# An antibody against a Metallibacterium RNA methyltransferase, mutation by mutation

Let's begin with the surface the antibody covered: a patch of strands and loops, mixing hydrophobic and charged side chains, on an RNA methyltransferase from Metallibacterium. Our sequence may be just one domain of that protein. Every structure and binding outcome here was computed, and none was measured.

The target: MCLGIPMQVVHGDEWSALCLADGSQRRVHMALVGAQDAGTWLLVQQDTAREVLSAAQAREIKQALAGVAAALRGETDLARYFGDLGSAPPRAPGH

The starting antibody Fv: VH: QVQLVQSGAEVKKPGSSVKVSCKASGYTITDYAIEWVRQAPGQGLEWMGIISLDDDFIDYNQRFKGRVTITADESTSTAYMELSSLRSEDTAVYYCARSDVRKLLRFDLWGQGTLVTVSS VL: DIVMTQTPLSLSVTPGQPASISCRSSQSVPEVNGKYLLHWYLQKPGQSPQLLIYEASNRFSGVPDRFSGSGSGTDFTLKISRVEAEDVGVYYCMQINSSTSTFGQGTKLEIK

Predicted complex (target, then binder):
């Protein structure tokens, strides 16, 4: 499934914006959320901004995504990825 | 040599238009943006607009809405700013400047400026 | 409308003395990737502006280390630890919000 990722607006308008995630930038469709100030966090799925996030929401989602990635790599101590979201780490699918 | 070279000074009458050119050399213009800034005599800097050839994006300062048009010709590596319906308060030095919007590095290279004088 | 207010508008400094210029934004300056989109420029007499400090605190290439920037939110400061004759000119802060650039009104620095 396509996971939504948090991205920050760099510049743009109500139709499209250049957005930044860790290590990458891409043009994002903005029609669902409209024009946003630089630094605004967005939940981006398939190059489309789905909703505006708070900084706290963006951090929590980024932390959860890092924990999923760690589980998929086979790491066994995942508590640091889910401290704010709960105690139960996700299980890696059958590696 | 990395530089921006602008067209020469112009004297214009009220109601006319001016088109200032900005030729880039020494770098790939399609990886960057060109922005336009003006400075009236003895005054500060005023942003006019941006064209980003990297992502085909154009925007203007609302104060100039409908009077400013920014274009670029990739084949000649030249950006243009046209200001219409000139008035005496449009007398200023007009600068082009380069920006790397992806690296968040704005106005890191400036043209020499073009004096536009609007007088009867 | 975003307003950038610089203080002072003019200062005279004895060579070798420090200088400090304040820039205040009417709204929080955008922060992208942990960096404020707030820049400082110097326009020396008869020249085009030149970039000094980007992202509030990063010196641009070739800028002497006597220049430093700091600040957060709405309040930013440019400092010159020891002013030299070549530092005369007008200093501008500028913020970026989305595609729009907004300059402060400028601070003229002169040598006493």
């Amino acid at each position: 499934m396509c996971l939504g990722i948090p991205m920050q607006v760099v510049h743009g308008d109500e139709w499209s914006a250049l957005c930044l995630a860790d290590g990458s930038q891409r043009r994002v469709h903005m029609a669902l959320v409209g024009a946003q100030d630089a630094g605004t966090w967005l939940l981006v799925q398939q190059d489309t901004a789905r909703e505006v996030l708070s900084a706290a929401q963006a951090r929590e989602i980024k932390q959860a995504l890092a924990g999923v990635a760690a589980a998929l790599r086979g790491e066994t101590d995942l508590a640091r990825y889910f401290g704010d979201l709960g105690s139960a780490p996700p299980r890696a699918p059958g590696h | 040599q990395v530089q921006l070279v602008q067209s020469g000074a112009e004297v214009k009458k009220p109601g006319s238009s001016v088109k200032v050119s900005c030729k880039a050399s020494g770098y790939t213009i399609t990886d960057y943006a060109i922005e336009w800034v003006r400075q009236a005599p003895g005054q500060g800097l005023e942003w006019m607009g941006i064209i980003s050839l990297d992502d085909d994006f154009i925007d203007y300062n609302q104060r100039f809405k409908g009077r400013v048009t920014i274009t670029a010709d990739e084949s000649t590596s030249t950006a243009y700013m046209e200001l219409s319906s000139l008035r005496s308060e449009d007398t200023a030095v007009y600068y082009c400047a380069r920006s790397d919007v992806r690296k968040l590095l704005r106005f890191d290279l400036w043209g020499q400026g073009t004096l536009v004088t609007v007088s009867s | 409308d975003i307003v950038m207010t610089q203080t002072p508008l003019s200062l005279s400094v004895t060579p070798g003395q420090p200088a400090s210029i304040s820039c205040r934004s009417s709204q929080s300056v955008p922060e992208v990737n942990g960096k404020y989109l707030l820049h400082w420029y110097l326009q020396k007499p008869g020249q085009s502006p030149q970039l000094l400090i980007y992202e509030a605190s990063n010196r641009f290439s070739g800028v002497p280390d006597r220049f430093s920037g700091s600040g957060s939110g709405t309040d930013f400061t440019l400092k010159i630890s020891r002013v030299e004759a070549e530092d005369v000119g007008v200093y501008y802060c500028m913020q970026i919000n989305s595609s729009t650039s907004t300059f402060g009104q400028g601070t003229k620095l002169e040598i006493k």

Numbering runs sequentially along each chain, and antibody residues are labelled VH or VL. At the start, VH lay over target Val10 through Asp13, Leu18, Gln25 and Arg27, while VL met target Gln8, Gly12, Leu20, Asp37 and Ala38. Each design was made from the running best and compared with it.

## VL Asn33His

We start in CDR-L1, where histidine replaced VL Asn33. The asparagine had rested against target Leu20 and hydrogen-bonded through its backbone to target Gln8.

This design scored below the starting antibody and was dropped. It could not be placed reliably on the target, so we had no contacts to explain the loss.

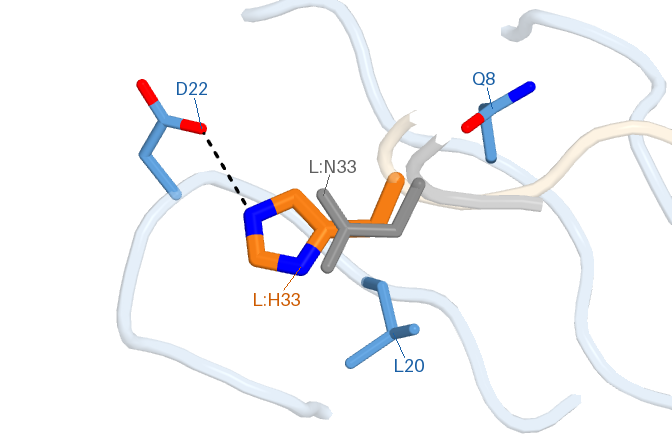
VL Asn33His, with the old side chain in gray, the new one in orange, and target Gln8, Leu20 and Asp22 in blue. These views use one predicted model apiece and draw its polar contacts as dashes; the text follows the consensus of the predictions, so the two can differ.

## VL Ser98Thr

In CDR-L3, VL Ser98, which hydrogen-bonded to the backbone of target Gly12, became threonine.

The mutation was predicted to boost binding and was carried forward. Threonine lay against target His11 and Gly12 and hydrogen-bonded to the backbones of target Gln36 and Ala38. Its extra methyl group probably improved the fit while the hydroxyl still found polar partners.

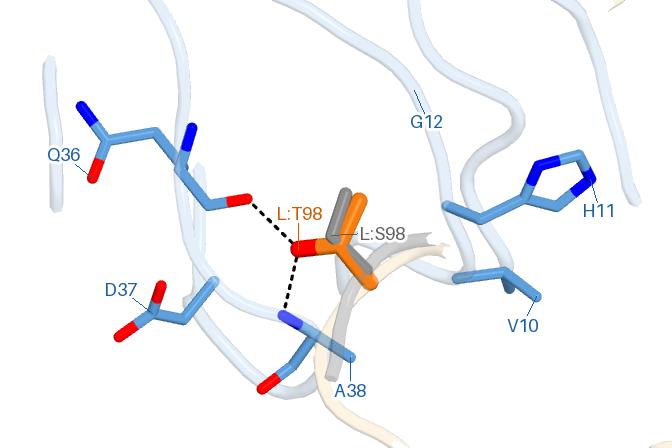
VL Ser98Thr among target His11, Gly12, Gln36 and Ala38.

## VL Thr98Ile

Isoleucine then replaced VL Thr98, which had linked target His11 and Gly12 with the backbone of the Gln36 to Ala38 loop.

The result fell far below the running best, and threonine stayed. No dependable binding arrangement emerged. Both side chains branch near the backbone, so the likely trouble was trading a hydroxyl for more hydrocarbon beside polar target groups.

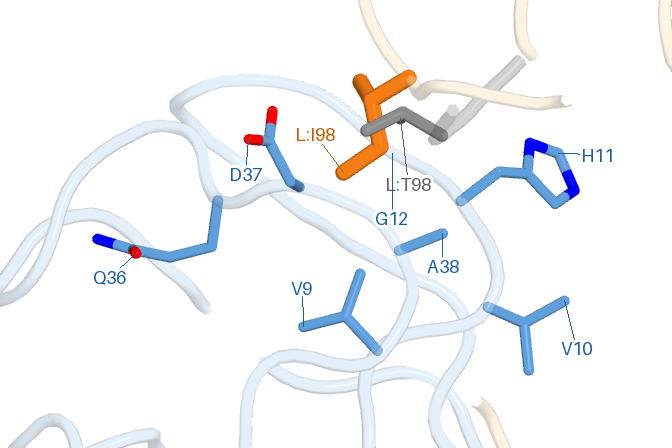
VL Thr98Ile near target Val9 to Gly12 and Gln36 to Ala38.

## VL Glu31Thr

Back in CDR-L1, VL Glu31 became threonine. The glutamate had reached target Gln8 through a hydrogen bond from its own backbone.

This was predicted to diminish binding and was not kept. The hydrogen bond survived, but neighboring VL Pro30 came away from target Ala38. The side chain may therefore have mattered indirectly, by shaping the loop.

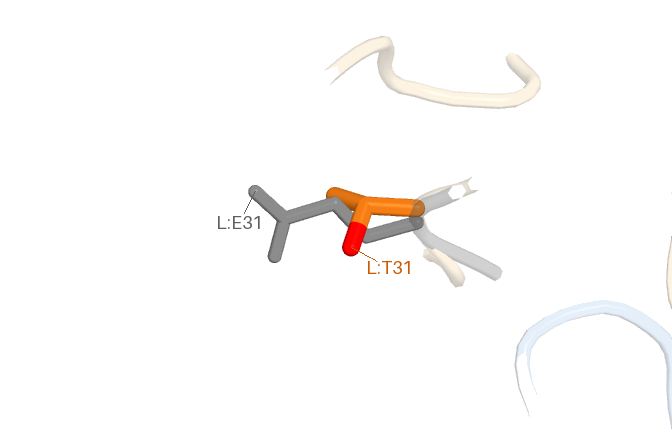
VL Glu31Thr, with no target residue near enough to be drawn.

## VL Thr98Arg

Here a long, positively charged arginine took over from VL Thr98, whose target partners were His11, Gly12, Gln36 and Ala38.

The design scored about level with the running best, so threonine remained. Arginine gave up those partners and instead lay against target Asp37, forming a salt bridge. That attraction plausibly made up for what was lost.

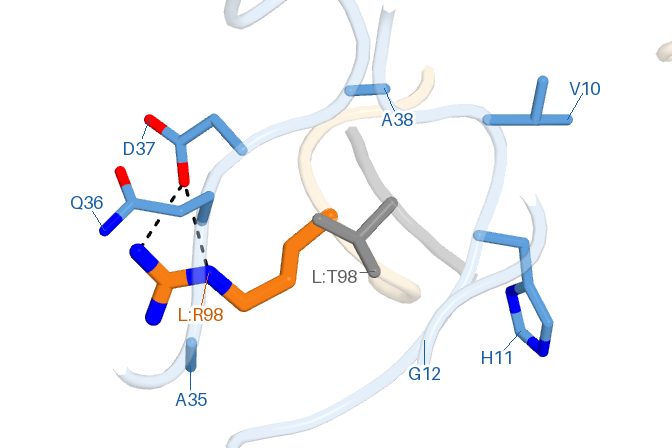
VL Thr98Arg beside target His11, Gly12 and Ala35 to Ala38.

## VL Ser99Arg

One position along, VL Ser99 only grazed target His11. It was mutated to arginine.

This design scored above the running best and took its place. Arginine formed a salt bridge with target Glu14, although VH Asp55 lost its hydrogen bond to target His11. The gain probably came from reaching an acidic loop with a complementary charge.

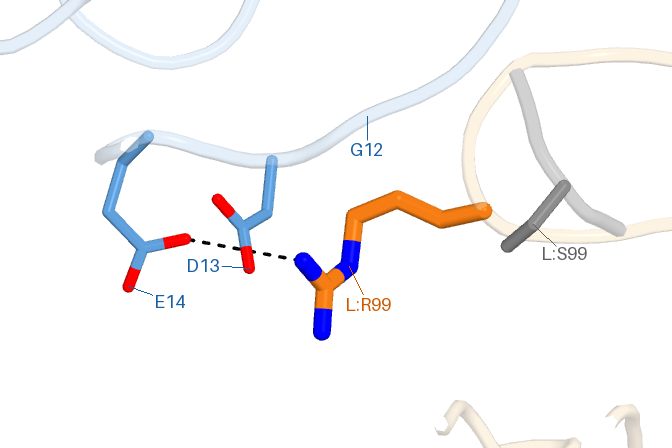
VL Ser99Arg with target Gly12, Asp13 and Glu14, the old binder overlaid on the new pose.

## VL Ile96Arg

Also in CDR-L3, arginine replaced VL Ile96, which had made no lasting contact with the target.

The change was predicted to boost binding and joined the running best. Arginine merely brushed target Val10, His11 and Ala38, but the antibody shifted. VH Trp47 now met target His11, VH Asp55 hydrogen-bonded to target Gln25, and VH Phe57 exchanged target Asp13 for Leu18. Meanwhile VH Arg102 let go of target Leu18 and Gln25. The benefit may have come from this resettling, since arginine's own contacts explained little.

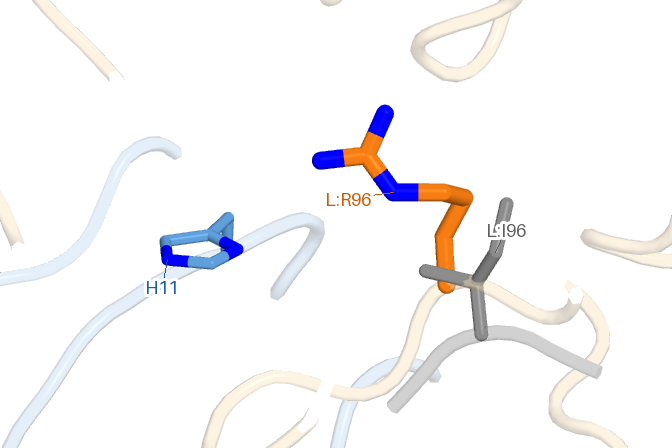
VL Ile96Arg near target His11.

## VL Thr98Glu

In the shifted complex, VL Thr98 hydrogen-bonded to the backbones of target Gly12 and Gln36 and leaned on target Gln36 and Asp37. Now it became glutamate.

The design scored far below the running best and was discarded. Glutamate lay against target Asp37, bringing negative charges together. Repulsion was the likely cause, consistent with the earlier tolerance of arginine here.

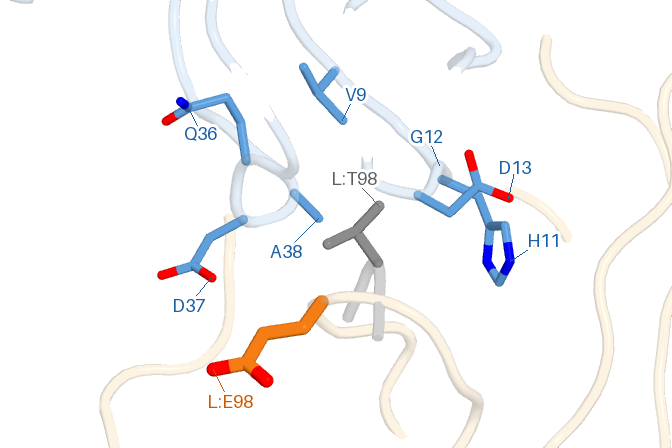
VL Thr98Glu among target Gly12, Asp13, Gln36 and Asp37.

## VL Val32Thr

VL Val32, in CDR-L1, sat against target Gln8. Threonine preserved its shape while swapping a methyl group for a hydroxyl.

That swap was predicted to diminish binding sharply, and valine stayed. There was no trustworthy complex to inspect, but the similar shapes suggested that added polarity was poorly tolerated.

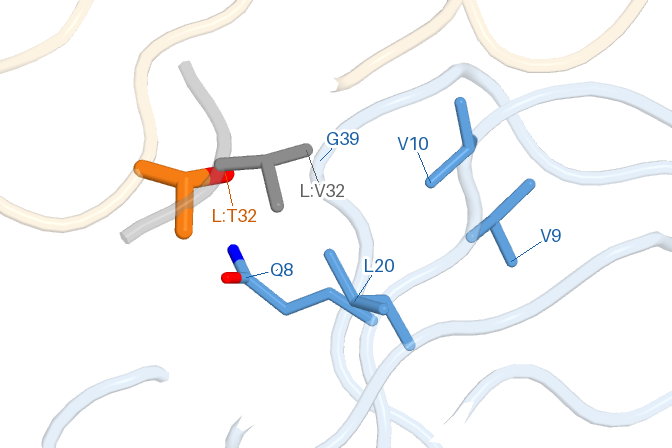
VL Val32Thr overlaid on the earlier design's pose, near target Gln8, Val10 and Leu20.

## VL Arg96Tyr

Tyrosine next replaced VL Arg96, which had only light contact with target Val10, His11 and Ala38.

This scored far below the running best, which kept its arginine. Tyrosine found no consistent partner. VH Trp47 left target His11, VH Asp55 went from target Leu18 and Gln25 back to His11, and VH Val101 and VH Arg102 regained target His11 and Leu18, respectively. This partial reversal suggested that arginine helped set how VH sat.

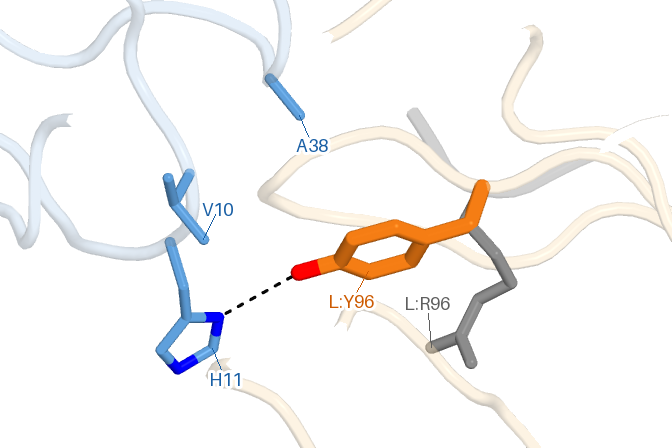
VL Arg96Tyr with target Val10, His11 and Ala38, the old binder overlaid on the new pose.

## VH Asp56Glu + VL Ser101Tyr

This design changed both chains. VH Asp56, in CDR-H2, had skimmed target Arg27 and became glutamate. VL Ser101, in CDR-L3, had no regular target contact and became tyrosine.

Together they were predicted to diminish binding greatly, and neither was kept. The antibody's placement became uncertain, and we could not assign the loss to either mutation.

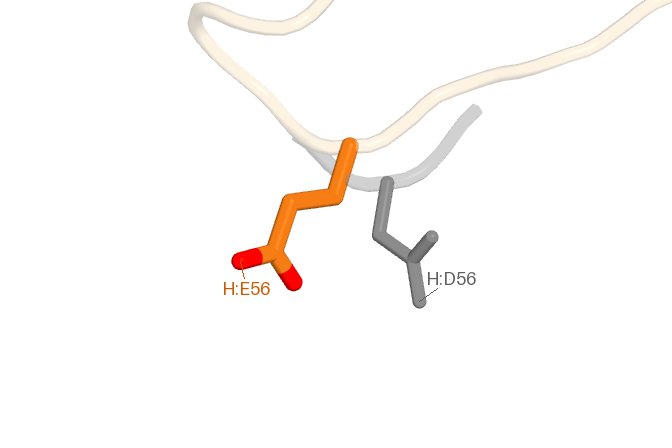
VH Asp56Glu overlaid on the earlier design's pose, with no target residue close enough to be drawn.

## VL Pro30Val

VL Pro30, resting on target Ala38 from CDR-L1, was mutated to valine.

The design landed far below the running best and was set aside. Valine still touched target Ala38, but backbone hydrogen bonds from VL Glu31 to target Gln8 and from VH Asp55 to target Arg27 disappeared, and VH Leu105 left target His11. Proline's rigid ring probably held a loop shape that other contacts depended on.

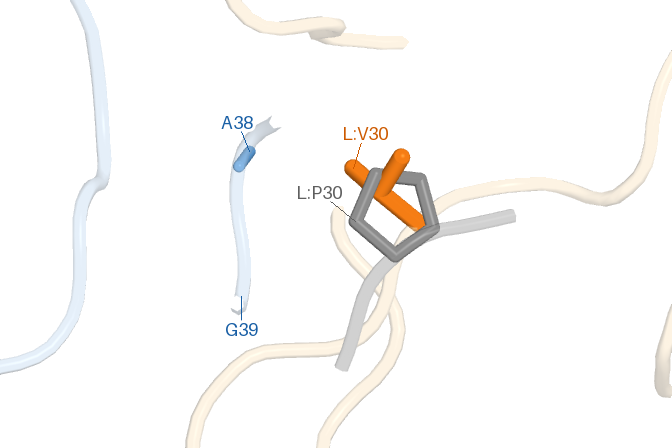
VL Pro30Val beside target Ala38 and Gly39.

## VL Val32Leu

We return to VL Val32 and its contact with target Gln8. This time the replacement was leucine, still hydrophobic but larger.

Leucine was predicted to diminish binding substantially and was not retained. No reliable bound arrangement was found. Taken with the threonine result, this suggested that both valine's compact shape and its nonpolar character mattered.

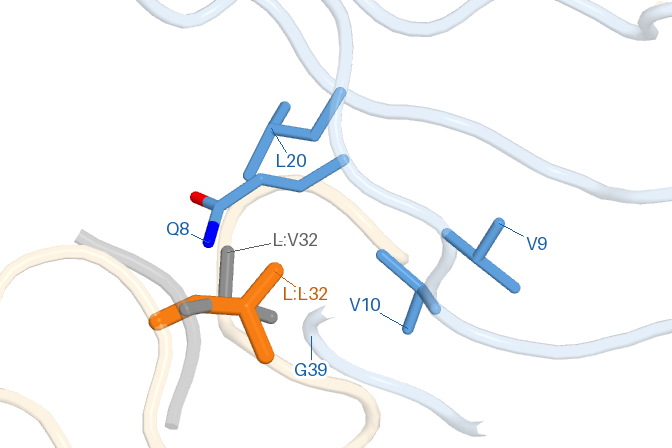
VL Val32Leu near target Gln8, Val10, Leu20 and Gly39.

## VL Asn33Ser

By now VL Asn33 held the target just through its backbone hydrogen bond to Gln8. It was shortened to serine.

Predicted binding was essentially unchanged, and asparagine stayed. Serine kept the hydrogen bond, while VH Arg102 picked up target Gln25 and VL Val32 picked up target Leu20. The asparagine side chain had apparently contributed little.

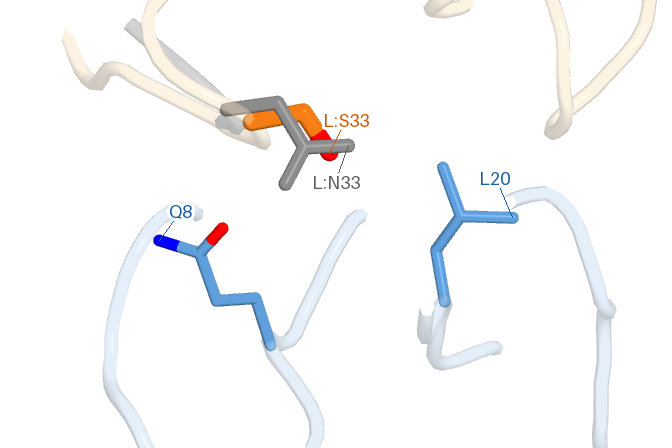
VL Asn33Ser with target Gln8 and Leu20.

## VL Asn33Tyr + VL Thr98Gly

Here VL Asn33, bonded through its backbone to target Gln8, grew into tyrosine. At the same time VL Thr98, which engaged target Gly12, Gln36 and Asp37, shrank to glycine.

The pair scored above the running best, and both were carried forward. Tyrosine kept the backbone bond, spread across target Gln8, Leu20, Ala21, Asp22 and Trp41, and hydrogen-bonded to the backbone of Asp22. Glycine bonded backbone to backbone with target Gly12, as VL Asn97 now did with target Ala38. VL Arg99 gained a hydrogen bond to the target Gly12 backbone and contact with target Ala35.

The ring plausibly covered unused surface while glycine let CDR-L3 settle closer, but this design alone could not divide the credit.

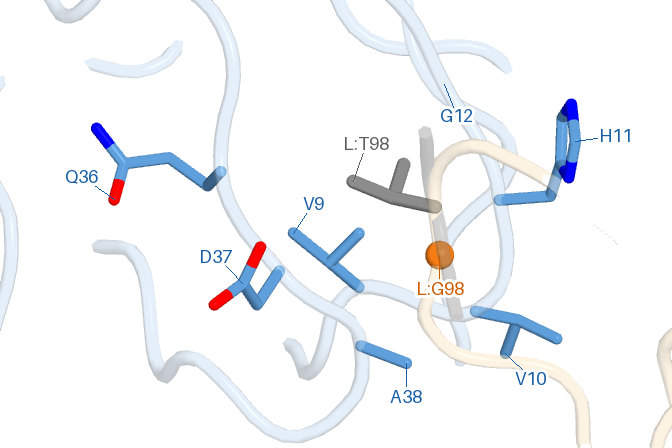
VL Thr98Gly amid target Val9 to Gly12 and Gln36 to Ala38.

## VL Asn97Asp + VL Arg99Tyr

Aspartate replaced VL Asn97, whose backbone paired with that of target Ala38. Tyrosine replaced VL Arg99, which met target Gly12 and Ala35.

The combination was predicted to diminish binding markedly and was rejected. It gave no dependable complex. Both mutations made CDR-L3 less positive near target Asp13, Glu14 and Asp37, so charge was a possible cause, though neither was tested alone.

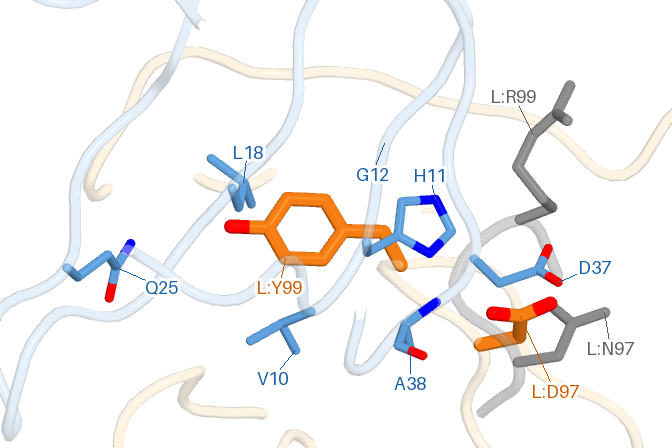
VL Asn97Asp + VL Arg99Tyr overlaid on the earlier design's pose, near target His11, Gly12, Asp37 and Ala38.

## VH Val101Ile + VL Gly98Leu

VH Val101, in CDR-H3, nestled against target Val10, Leu18, Leu20 and Gln25 and became isoleucine. VL Gly98, paired with the target Gly12 backbone, became leucine.

This design scored far below the running best, and neither mutation survived. Isoleucine kept valine's partners, and leucine touched target Gly12 and Ala35 to Asp37. VH Asp59 gained contact with target His11, and VL Tyr33 bonded to the target Leu20 backbone. However, VL Asn97 lost target Ala38, and VL Arg99 lost target Gly12 and Ala35. Leucine may have wedged CDR-L3 away, though isoleucine could also have contributed.

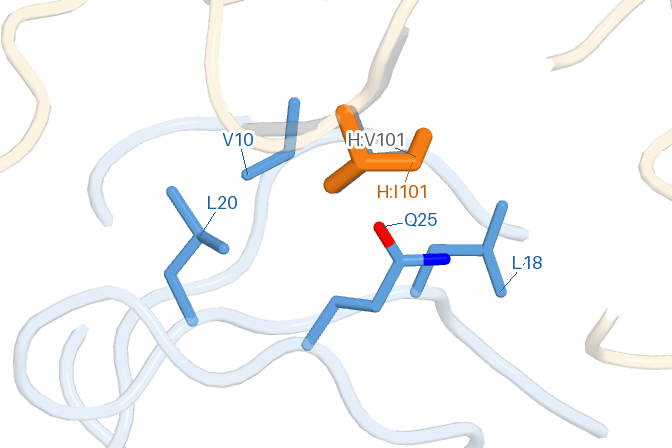
VH Val101Ile with target Val10, Leu18, Leu20 and Gln25.

## VL Tyr33Asn

VL Tyr33, spanning target Gln8, Leu20 to Asp22 and Trp41, went back to asparagine while VL Gly98 remained.

The reversal was predicted to diminish binding steeply, so tyrosine stayed. Asparagine retained only the backbone bond to target Gln8. Elsewhere, VL Arg99 lost target Ala35 and VH Asp59 gained contact with target His11. This isolated tyrosine's importance in the glycine background, most likely through its broad contact and its hydroxyl.

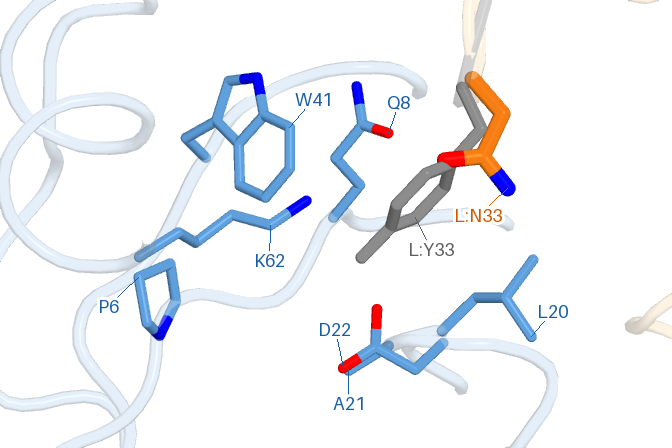
VL Tyr33Asn among target Gln8, Leu20, Ala21, Asp22 and Trp41.

## VL Asn33Tyr + VL Ile96Arg + VL Ser98Gly + VL Ser99Arg

These mutations made up the best design overall, which scored far above the start and had a confidently predicted interface.

Its sequence: VH: QVQLVQSGAEVKKPGSSVKVSCKASGYTITDYAIEWVRQAPGQGLEWMGIISLDDDFIDYNQRFKGRVTITADESTSTAYMELSSLRSEDTAVYYCARSDVRKLLRFDLWGQGTLVTVSS VL: DIVMTQTPLSLSVTPGQPASISCRSSQSVPEVYGKYLLHWYLQKPGQSPQLLIYEASNRFSGVPDRFSGSGSGTDFTLKISRVEAEDVGVYYCMQRNGRTSTFGQGTKLEIK

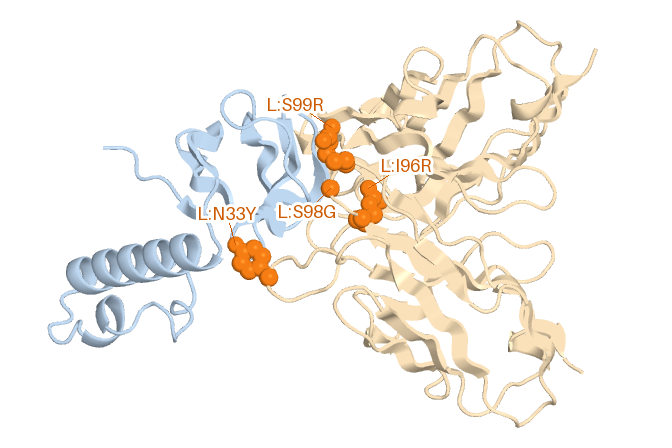
The whole final complex, with the target in pale blue, the antibody in pale orange and side chains that differ from the start as orange spheres.

So what did this target want? In CDR-L1, the predictions favored tyrosine at VL 33, covering the patch around target Leu20 and Trp41, supported by rigid VL Pro30 and compact, nonpolar VL Val32. In CDR-L3, they favored arginine at VL 96 and VL 99, with backbone hydrogen bonds to target Gly12 and Ala38. VL 98 did well as threonine, or as glycine alongside VL Tyr33, although glycine was never shown to help alone. Arginine was tolerated there.

VH supplied much of the remaining modelled interface. Hydrophobic VH Val101 and aromatic VH Phe57 and VH Trp47 covered target Val10, His11, Leu18 and Leu20, while polar VH Asp55 engaged target Gln25 and Arg27. None of these was varied alone, so their preferences remained open.

The predictions argued against isoleucine or glutamate at VL 98, tyrosine at VL 96, histidine at VL 33, and disturbing VL 30 through VL 32, where even conservative mutations were costly.